# Reading the interface between a minibinder and a GrpB family protein

The binder covers a broad surface of a bacterial GrpB family protein: a largely hydrophobic patch near the N-terminus, several neighboring strands, and helices rich in charged side chains. It is a 64-residue minibinder that meets this surface with two helices and their adjoining loops.

Target sequence: MQDKRLQEMTLEELWELFPVVLTPHNPQWSYWAKEEMQLLSSLLAGYNPAINHIGSTAIPNIQSKPIVDILVEVSPDIKLQPIKNILEANGYIGMAQSGNRLSLNKGYTSKGYADKVFHIHIRRFDDNDEILFRDYLIGHPDAAKEYEILKLSLLPKYRHNRDGYTDAKTEFVNRMIKAAKRAFYQVRPSSH

Starting binder: MDELPPDFDGDVLAIASLAVQVLRVQFGSDDFDNINPYDSKERKKLFKLVEELKKEKEKKRKLQ

Here is the predicted structure of the unmutated complex.
């Protein structure tokens, strides 16, 4: 059987190969995240990173894509290219890079998703609103349920259009981050 | 982008990276080699270009 490489596929083929999928929360996701975070900590030890499990797989009791998101924060003084080189030599594939952000994945294959799929987000310290989003939804189960309902409602239209799916979620995500920031300042108003 | 970026879902970044490779490998284009894939407007231009080139290739195949 001839193996078609990912770079030889059309966008339509890629959308079909990597659909939006929502599954019940899998308690194993926290274990997968812990193992991958230990690996990343070892590979990047010289950069003193802060590493966090983020995204919907870090939020209990809601359906999620079975893709484990990991946030890695490093000093603004560190160049990202050496980090990219280390990770690409160790099984990760670069997805995107700007001056202050680097994103990689592991688990996108020519046959679709692997059994374990990771998105690795390399950021500067404090470029970490995903942590506030995670913690807010963990602490606000009604908001977490609202997010789940929204995501499920988008599947009929966007199952094979990841960019459209992400765009449709953006207003909700931004609202929750603003709410998380307001709650944060309400708890610690005198420290600023 | 000057608001919170919509790269919260990293799988759109994965597909944007593959789309750049599609342009390079299948259409001989490096027009988007230096895009900022965290920028929603740049991603949409990339996806639109790939779809347009696919349609042009389909037209040429049908005319043969």
């Amino acid at each position: 059987m001839q193996d078609k490489r990912l770079q030889e596929m059309t966008l339509e083929e890629l959308w079909e190969l990597f659909p939006v999928v929502l599954t019940p929360h899998n308690p194993q996701w926290s274990y997968w995240a812990k193992e991958e975070m230990q690996l990343l900590s070892s590979l990047l030890a010289g950069y003193n990173p802060a590493i966090n499990h983020i995204g919907s797989t870090a939020i209990p009791n809601i359906q999620s894509k079975p893709i484990v998101d990991i946030l890695v924060e490093v000093s603004p003084d560190i160049k990202l290219q050496p980090i990219k080189n280390i990770l690409e030599a160790n099984g990760y594939i670069g997805m995107a890079q700007s001056g202050n952000r680097l994103s990689l994945n592991k688990g996108y294959t020519s046959k679709g998703y692997a059994d374990k799929v990771f998105h690795i987000h390399i950021r500067r310290f404090d470029d970490n609103d995903e942590i506030l989003f995670r913690d807010y939804l963990i602490g606000h189960p009604d908001a977490a349920k609202e997010y789940e309902i929204l995501k499920l409602s988008l599947l009929p239209k966007y199952r094979h259009n990841r960019d459209g799916y992400t765009d449709a979620k953006t207003e909700f995500v931004n609202r929750m981050i603003k709410a998380a920031k307001r709650a944060f300042y309400q708890v610690r108003p005198s420290s600023h | 982008m000057d608001e919170l970026p919509p790269d919260f879902d990293g799988d759109v970044l994965a597909i944007a990276s593959l789309a750049v490779q599609v342009l390079r490998v299948q259409f001989g284009s490096d027009d988007f080699d230096n895009i900022n894939p965290y920028d929603s407007k740049e991603r949409k231009k990339l996806f639109k270009l790939v779809e347009e080139l696919k349609k042009e290739k389909e037209k040429k195949r049908k005319l043969q």

Nothing here is measured in a laboratory: the structures are predicted, and each effect is judged by calculation. Each variant is built on and compared with the best design so far, called the reference. All changes are in the binder.

## 1. V12N

What happens when a valine in helix 1 becomes asparagine?

Result: The change is disfavored by the calculation. Binder V12 rests against target R162 and D163, whereas the variant cannot be placed reliably. The valine probably covers the nonpolar parts of those charged side chains, a job that suits a polar amide poorly. V12 stays.

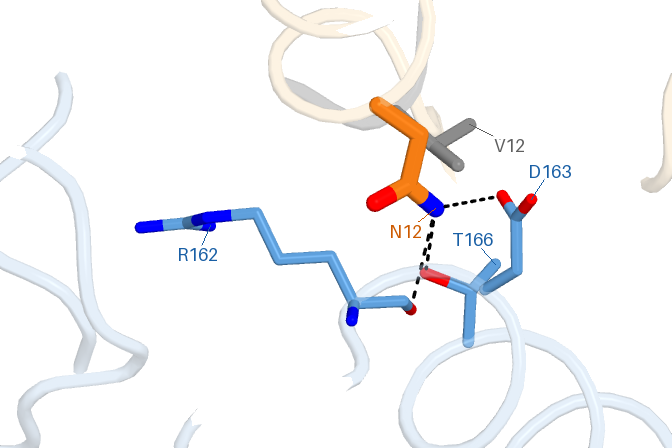
V12N beside target R162, D163 and T166, with the old side chain in gray, the new one in orange and target residues in blue. Only one of the repeated predictions is pictured each time, with dashes for its possible hydrogen bonds; the text counts only contacts that most of the models share.

## 2. D7A

How does alanine fare in place of this aspartate in the N-terminal loop?

Result: D7A is predicted to be damaging. Binder D7 forms a salt bridge with target R123 but also lies near the like-charged E130. With alanine, the binding arrangement becomes uncertain, suggesting that the aspartate contributes more than the repulsion costs. D7 stays.

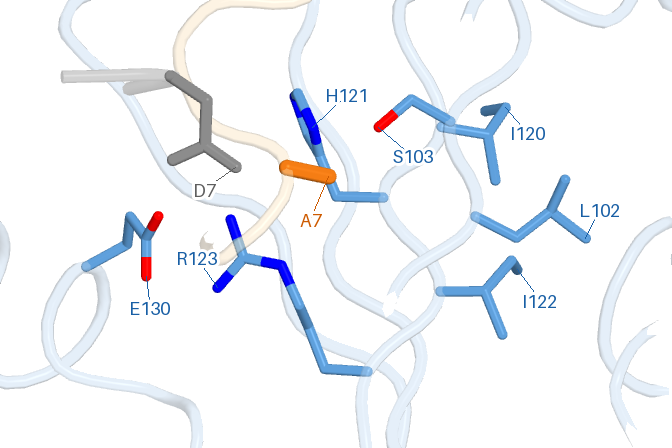
D7A laid onto the earlier design's pose, near target H121, R123 and E130.

## 3. S17N

What follows from exchanging a helix 1 serine for asparagine?

Result: The calculation disfavors it. Binder S17 lies against target M95, and the variant has no dependable placement. A larger side chain may fit badly so close to the methionine. The starting design remains the reference.

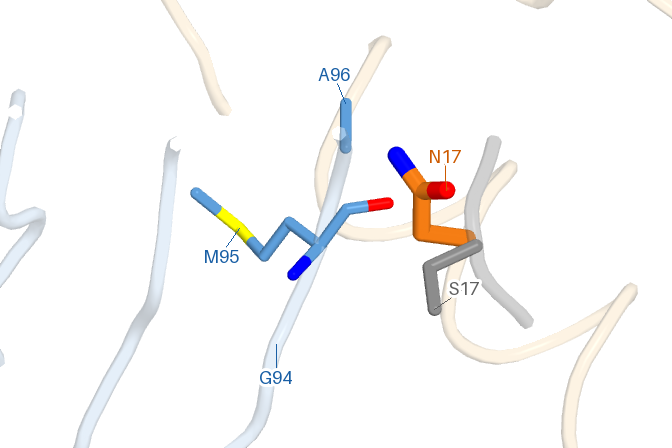
S17N beside target G94, M95 and A96.

## 4. G10T

What if a glycine early in helix 1 becomes threonine?

Result: G10T is predicted to be tolerated, with no clear difference. Binder G10 only grazes target M95, H119 and H121. Threonine meets both histidines and hydrogen bonds to H119, yet these added contacts bring no evident benefit. The reference keeps glycine.

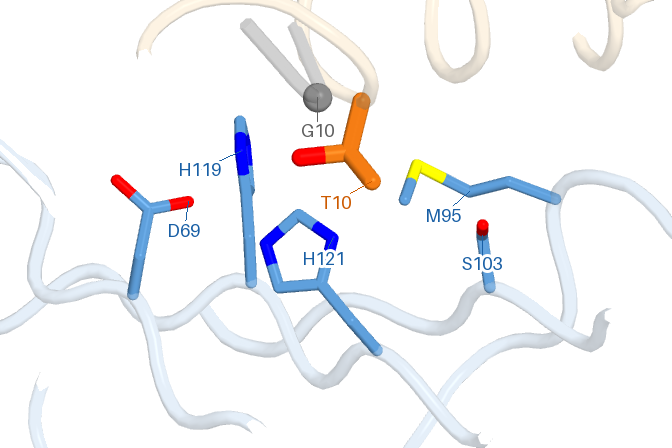
G10T with target M95, H119 and H121.

## 5. V22I

Does lengthening this helix 1 valine to isoleucine matter?

Result: The change is favored by the calculation. Binder V22 scarcely reaches target Q7 and M9, while I22 settles against Q7 and L14. The extra carbon plausibly fills space on the target's N-terminal patch. Elsewhere, binder L4 gains contact with target R101. This variant becomes the reference.

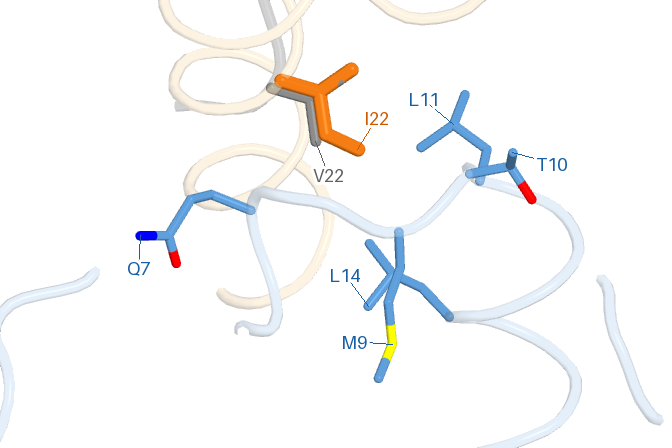
V22I among target Q7, M9 and L14.

## 6. S17L+S29Y

What happens when a helix 1 serine becomes leucine and a loop serine becomes tyrosine?

Result: The pair is predicted to be damaging and is dropped. Binder L17 still touches target M95, and position 29 makes no lasting contact in either form. Binder D9 now lies near the like-charged target D69. Crowding at position 17 would agree with S17N, but the two changes cannot be separated.

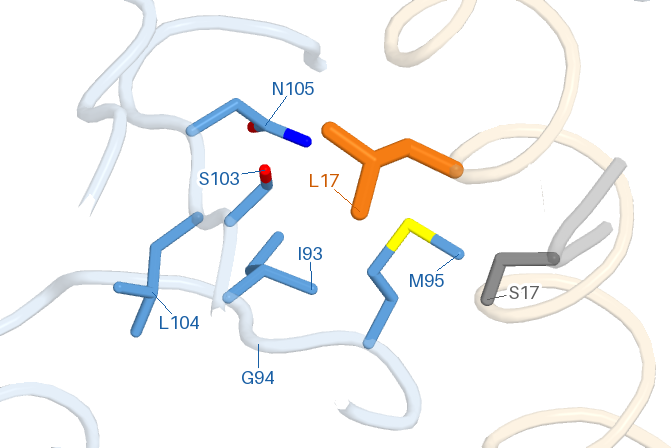
S17L near target G94, M95 and N105.

## 7. D11S

How does the design respond when a helix 1 aspartate becomes a neutral serine?

Result: D11S is predicted to be advantageous. In the reference, binder D11 forms a salt bridge with target K65. Serine instead sits against target Y108 and hydrogen bonds to R162.

Nearby, binder D9 gains packing against target K65 and trades a salt bridge with K169 for one with R162, while binder L4 leaves target R101. Removing one of two neighboring negative charges may let the other pair more effectively. D11S joins V22I in the reference.

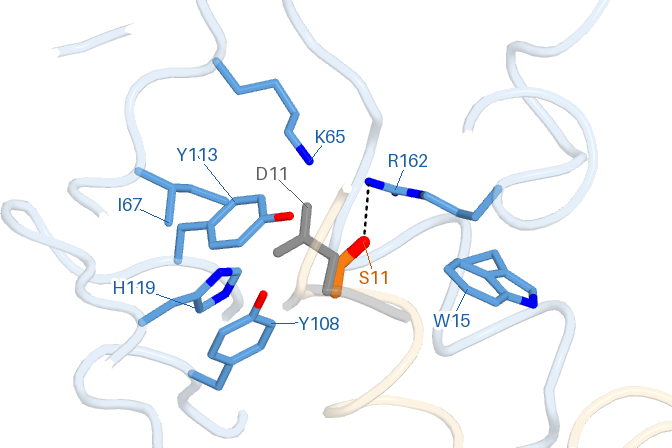
D11S with target K65, Y108 and R162.

## 8. Y38L

What is the effect of replacing tyrosine with leucine in the loop between the helices?

Result: The calculation strongly disfavors it. Binder Y38 lies across target A96, Q97, S98 and R101, and hydrogen bonds to the A96 backbone and to both backbone and side chain of S103. With leucine, no convincing complex emerges. These strands appear to need the flat ring, its hydroxyl, or both. Y38 stays.

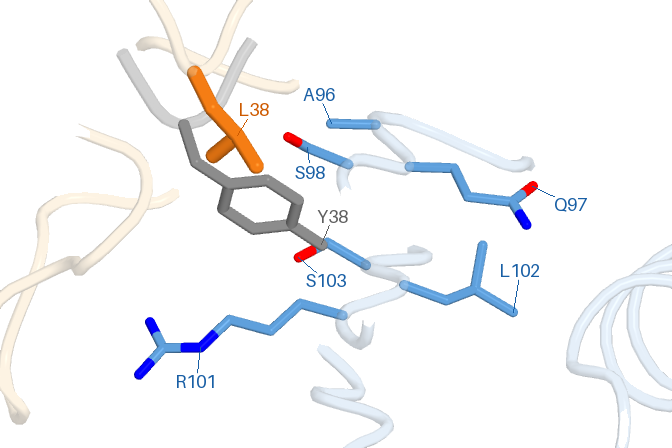
Y38L beside target A96, Q97, S98, R101 and S103.

## 9. K44E+F47D

What if a lysine and a phenylalanine in helix 2 both become acidic?

Result: Together they are predicted to be severely damaging. Binder K44 forms a salt bridge with target D167, and binder F47 covers target L11, W15 and D163. The variant's position on the target is unresolved. Repulsion from the aspartates and lost hydrophobic cover are both plausible causes, and neither change is kept.

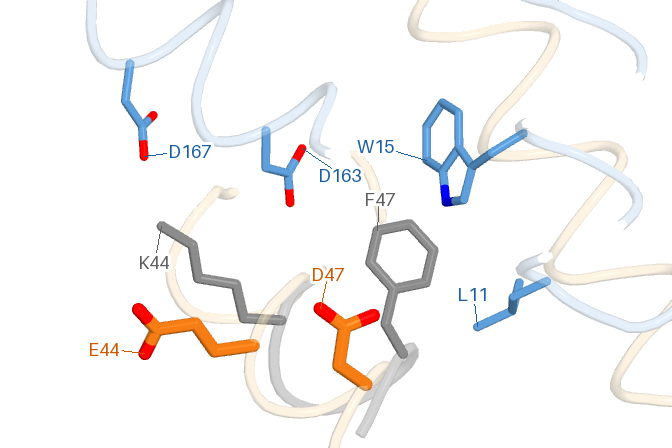
K44E+F47D laid onto the earlier design's pose, with target L11, W15, D163 and D167.

## 10. E3D+S17V

How does a shorter acid in the N-terminal loop combine with valine in helix 1?

Result: This variant is heavily disfavored by the calculation and is set aside. Binder E3 only brushes target R101, while binder S17 contacts target M95. The variant gives no trustworthy arrangement to inspect. A branched side chain at position 17 is the likelier cause, given the earlier changes there, but E3D may contribute.

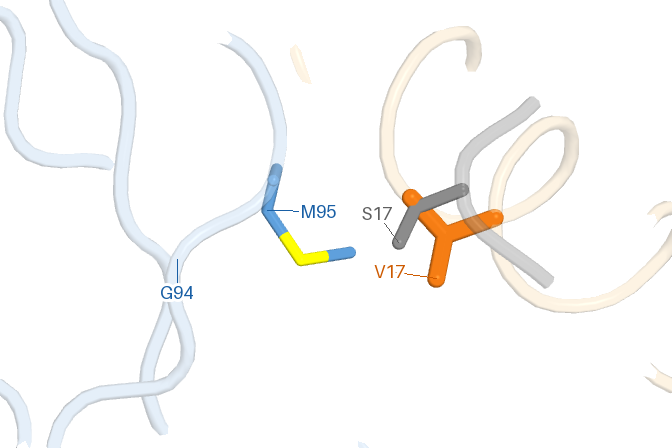
S17V next to target G94 and M95.

## 11. V12I+K54Q

What comes of isoleucine for valine in helix 1, together with glutamine for lysine in helix 2?

Result: The calculation favors the pair. Binder I12 keeps the contacts with target R162 and D163. Binder Q54 touches target T10, as lysine does, and adds hydrogen bonds to the backbone of M9 and L11. Binder P5 and K44 also gain contact with target T166 and D163, respectively.

An amide can both donate and accept hydrogen bonds, which suits exposed backbone, and isoleucine offers more nonpolar surface. Either could explain the gain, and both enter the reference.

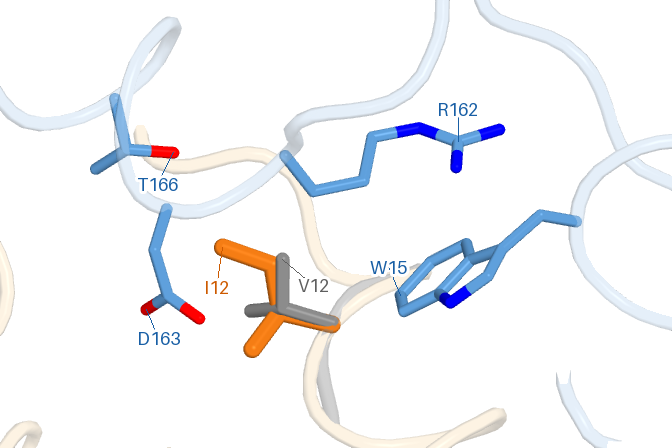
V12I with target W15, R162, D163 and T166.

## 12. I12F

What does an aromatic ring do at the same helix 1 position?

Result: I12F is predicted to be tolerated, about level with the reference. Binder F12 retains target R162 and exchanges D163 for W15 and Y158. Binder L4 regains target R101, but binder P5 loses target T166, and binder D7 loses its hydrogen bond to target S56 and its packing against Y147. The gains and losses may cancel. I12 stays.

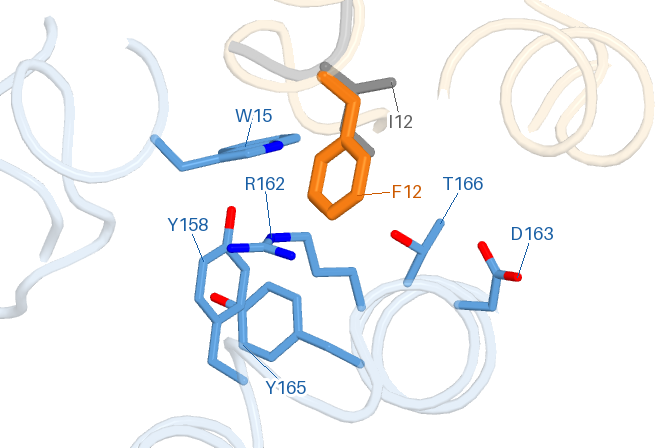
I12F among target W15, Y158, R162 and D163.

## 13. R43A+V50R

What happens in helix 2 when arginine becomes alanine and valine becomes arginine?

Result: The combination is predicted to be highly damaging. Binder R43 forms a salt bridge with target D163, and binder V50 rests on target L11. The variant cannot be positioned with any certainty. Alanine cannot pair with an acid, and a long charged side chain probably suits leucine poorly, so either change could be responsible. Both are dropped.

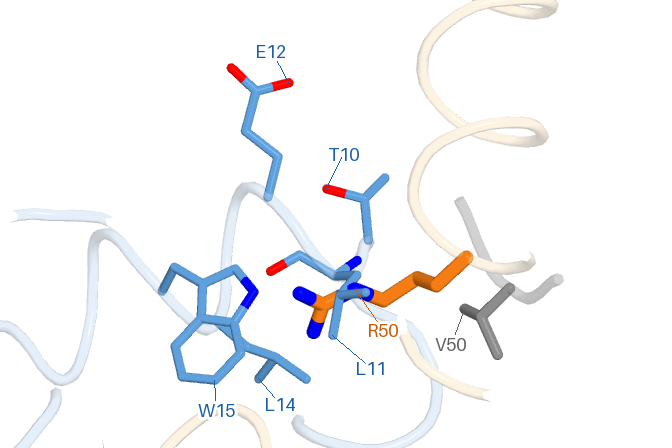
V50R laid onto the earlier design's pose, near target L11, E12 and W15.

## 14. I12G+Q54M

How do glycine in helix 1 and methionine in helix 2 fare together?

Result: They are strongly disfavored by the calculation. Binder G12 lacks isoleucine's packing against target R162 and D163, only skimming D163 and T166. Binder M54 keeps target T10 but loses the backbone hydrogen bonds to M9 and L11.

The binder's N-terminal loop also rearranges its contacts, with P5 and D7 losing some while F8 and D9 gain others. Lost packing, lost hydrogen bonds and glycine's tendency to loosen helices may all contribute. The reference stands.

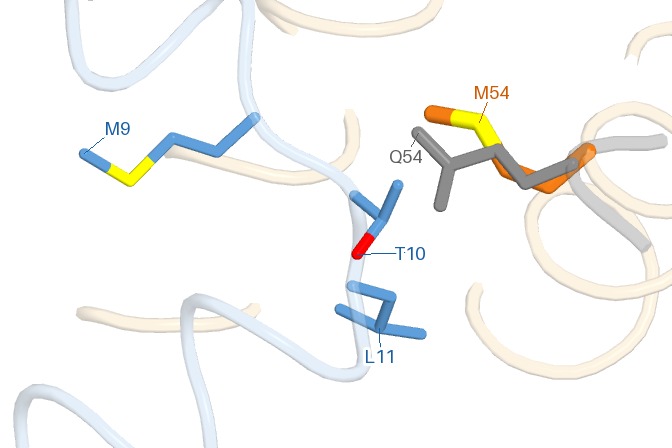
Q54M beside target M9, T10 and L11.

## 15. P6A

What if a proline in the N-terminal loop becomes alanine?

Result: The calculation shows no clear preference. Binder P6 touches target D129, E130, V173 and I177, while alanine keeps only D129 and E130. The hydrophobic contacts it gives up seem to matter little. The reference keeps proline.

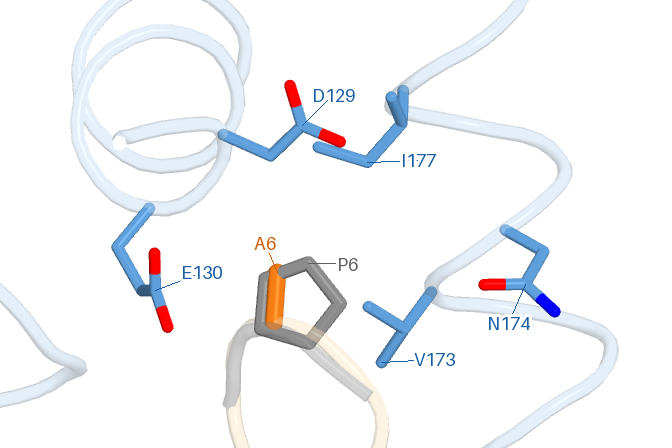
P6A with target D129, E130, V173 and I177.

## 16. D2H

Does histidine in place of aspartate near the binder's N-terminus make a difference?

Result: D2H is predicted to be tolerated, with little effect. Binder D2 hardly meets target R101, and histidine has no steady partner, as fits a position at the fringe of the interface. Binder N36 gains contact with target S98 without evident benefit. D2 stays.

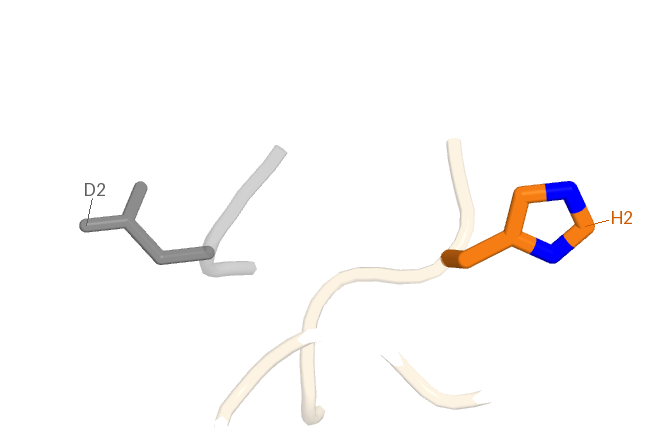
D2H with the old binder laid onto the new pose and no target residue close enough to be drawn.

## What this target wants from a binder

The best design carries D11S+V12I+V22I+K54Q. The calculation strongly favors it over the start, and its interface is predicted with confidence.

Final binder: MDELPPDFDGSILAIASLAVQILRVQFGSDDFDNINPYDSKERKKLFKLVEELQKEKEKKRKLQ

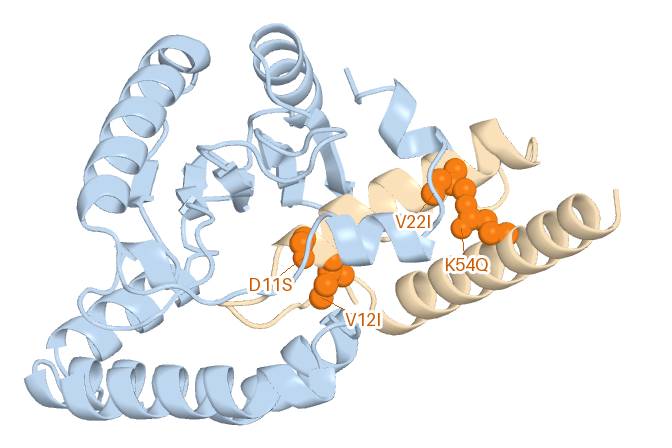
The whole final complex, with the target in pale blue, the binder in pale orange and side chains that differ from the start as orange spheres.

On the target's N-terminal patch, the predictions favor hydrophobic cover with hydrogen bonds at its edge. Binder I15, L18, I22, F47 and V50 supply the cover, and Q26 and Q54 reach the target backbone. Of these, only isoleucine at 22 is supported by a single change.

Along the strands, they favor tyrosine at binder position 38 and a small serine at 17. Beside target R162, they favor serine over aspartate at binder position 11 and a nonpolar side chain at 12, with room for a ring. They also favor keeping binder D7, which hydrogen bonds to target S56 and Y147 in the final model. Paired changes suggest retaining the positive binder residues R43 and K44 opposite target D163 and D167.

The predictions argue against enlarging binder position 17, placing asparagine or glycine at 12, or adding charge at 47 or 50, although several of these warnings rest on paired changes. Binder positions 2, 6 and 10 each accept the replacement tried, a reminder that gaining or losing a contact need not alter predicted binding.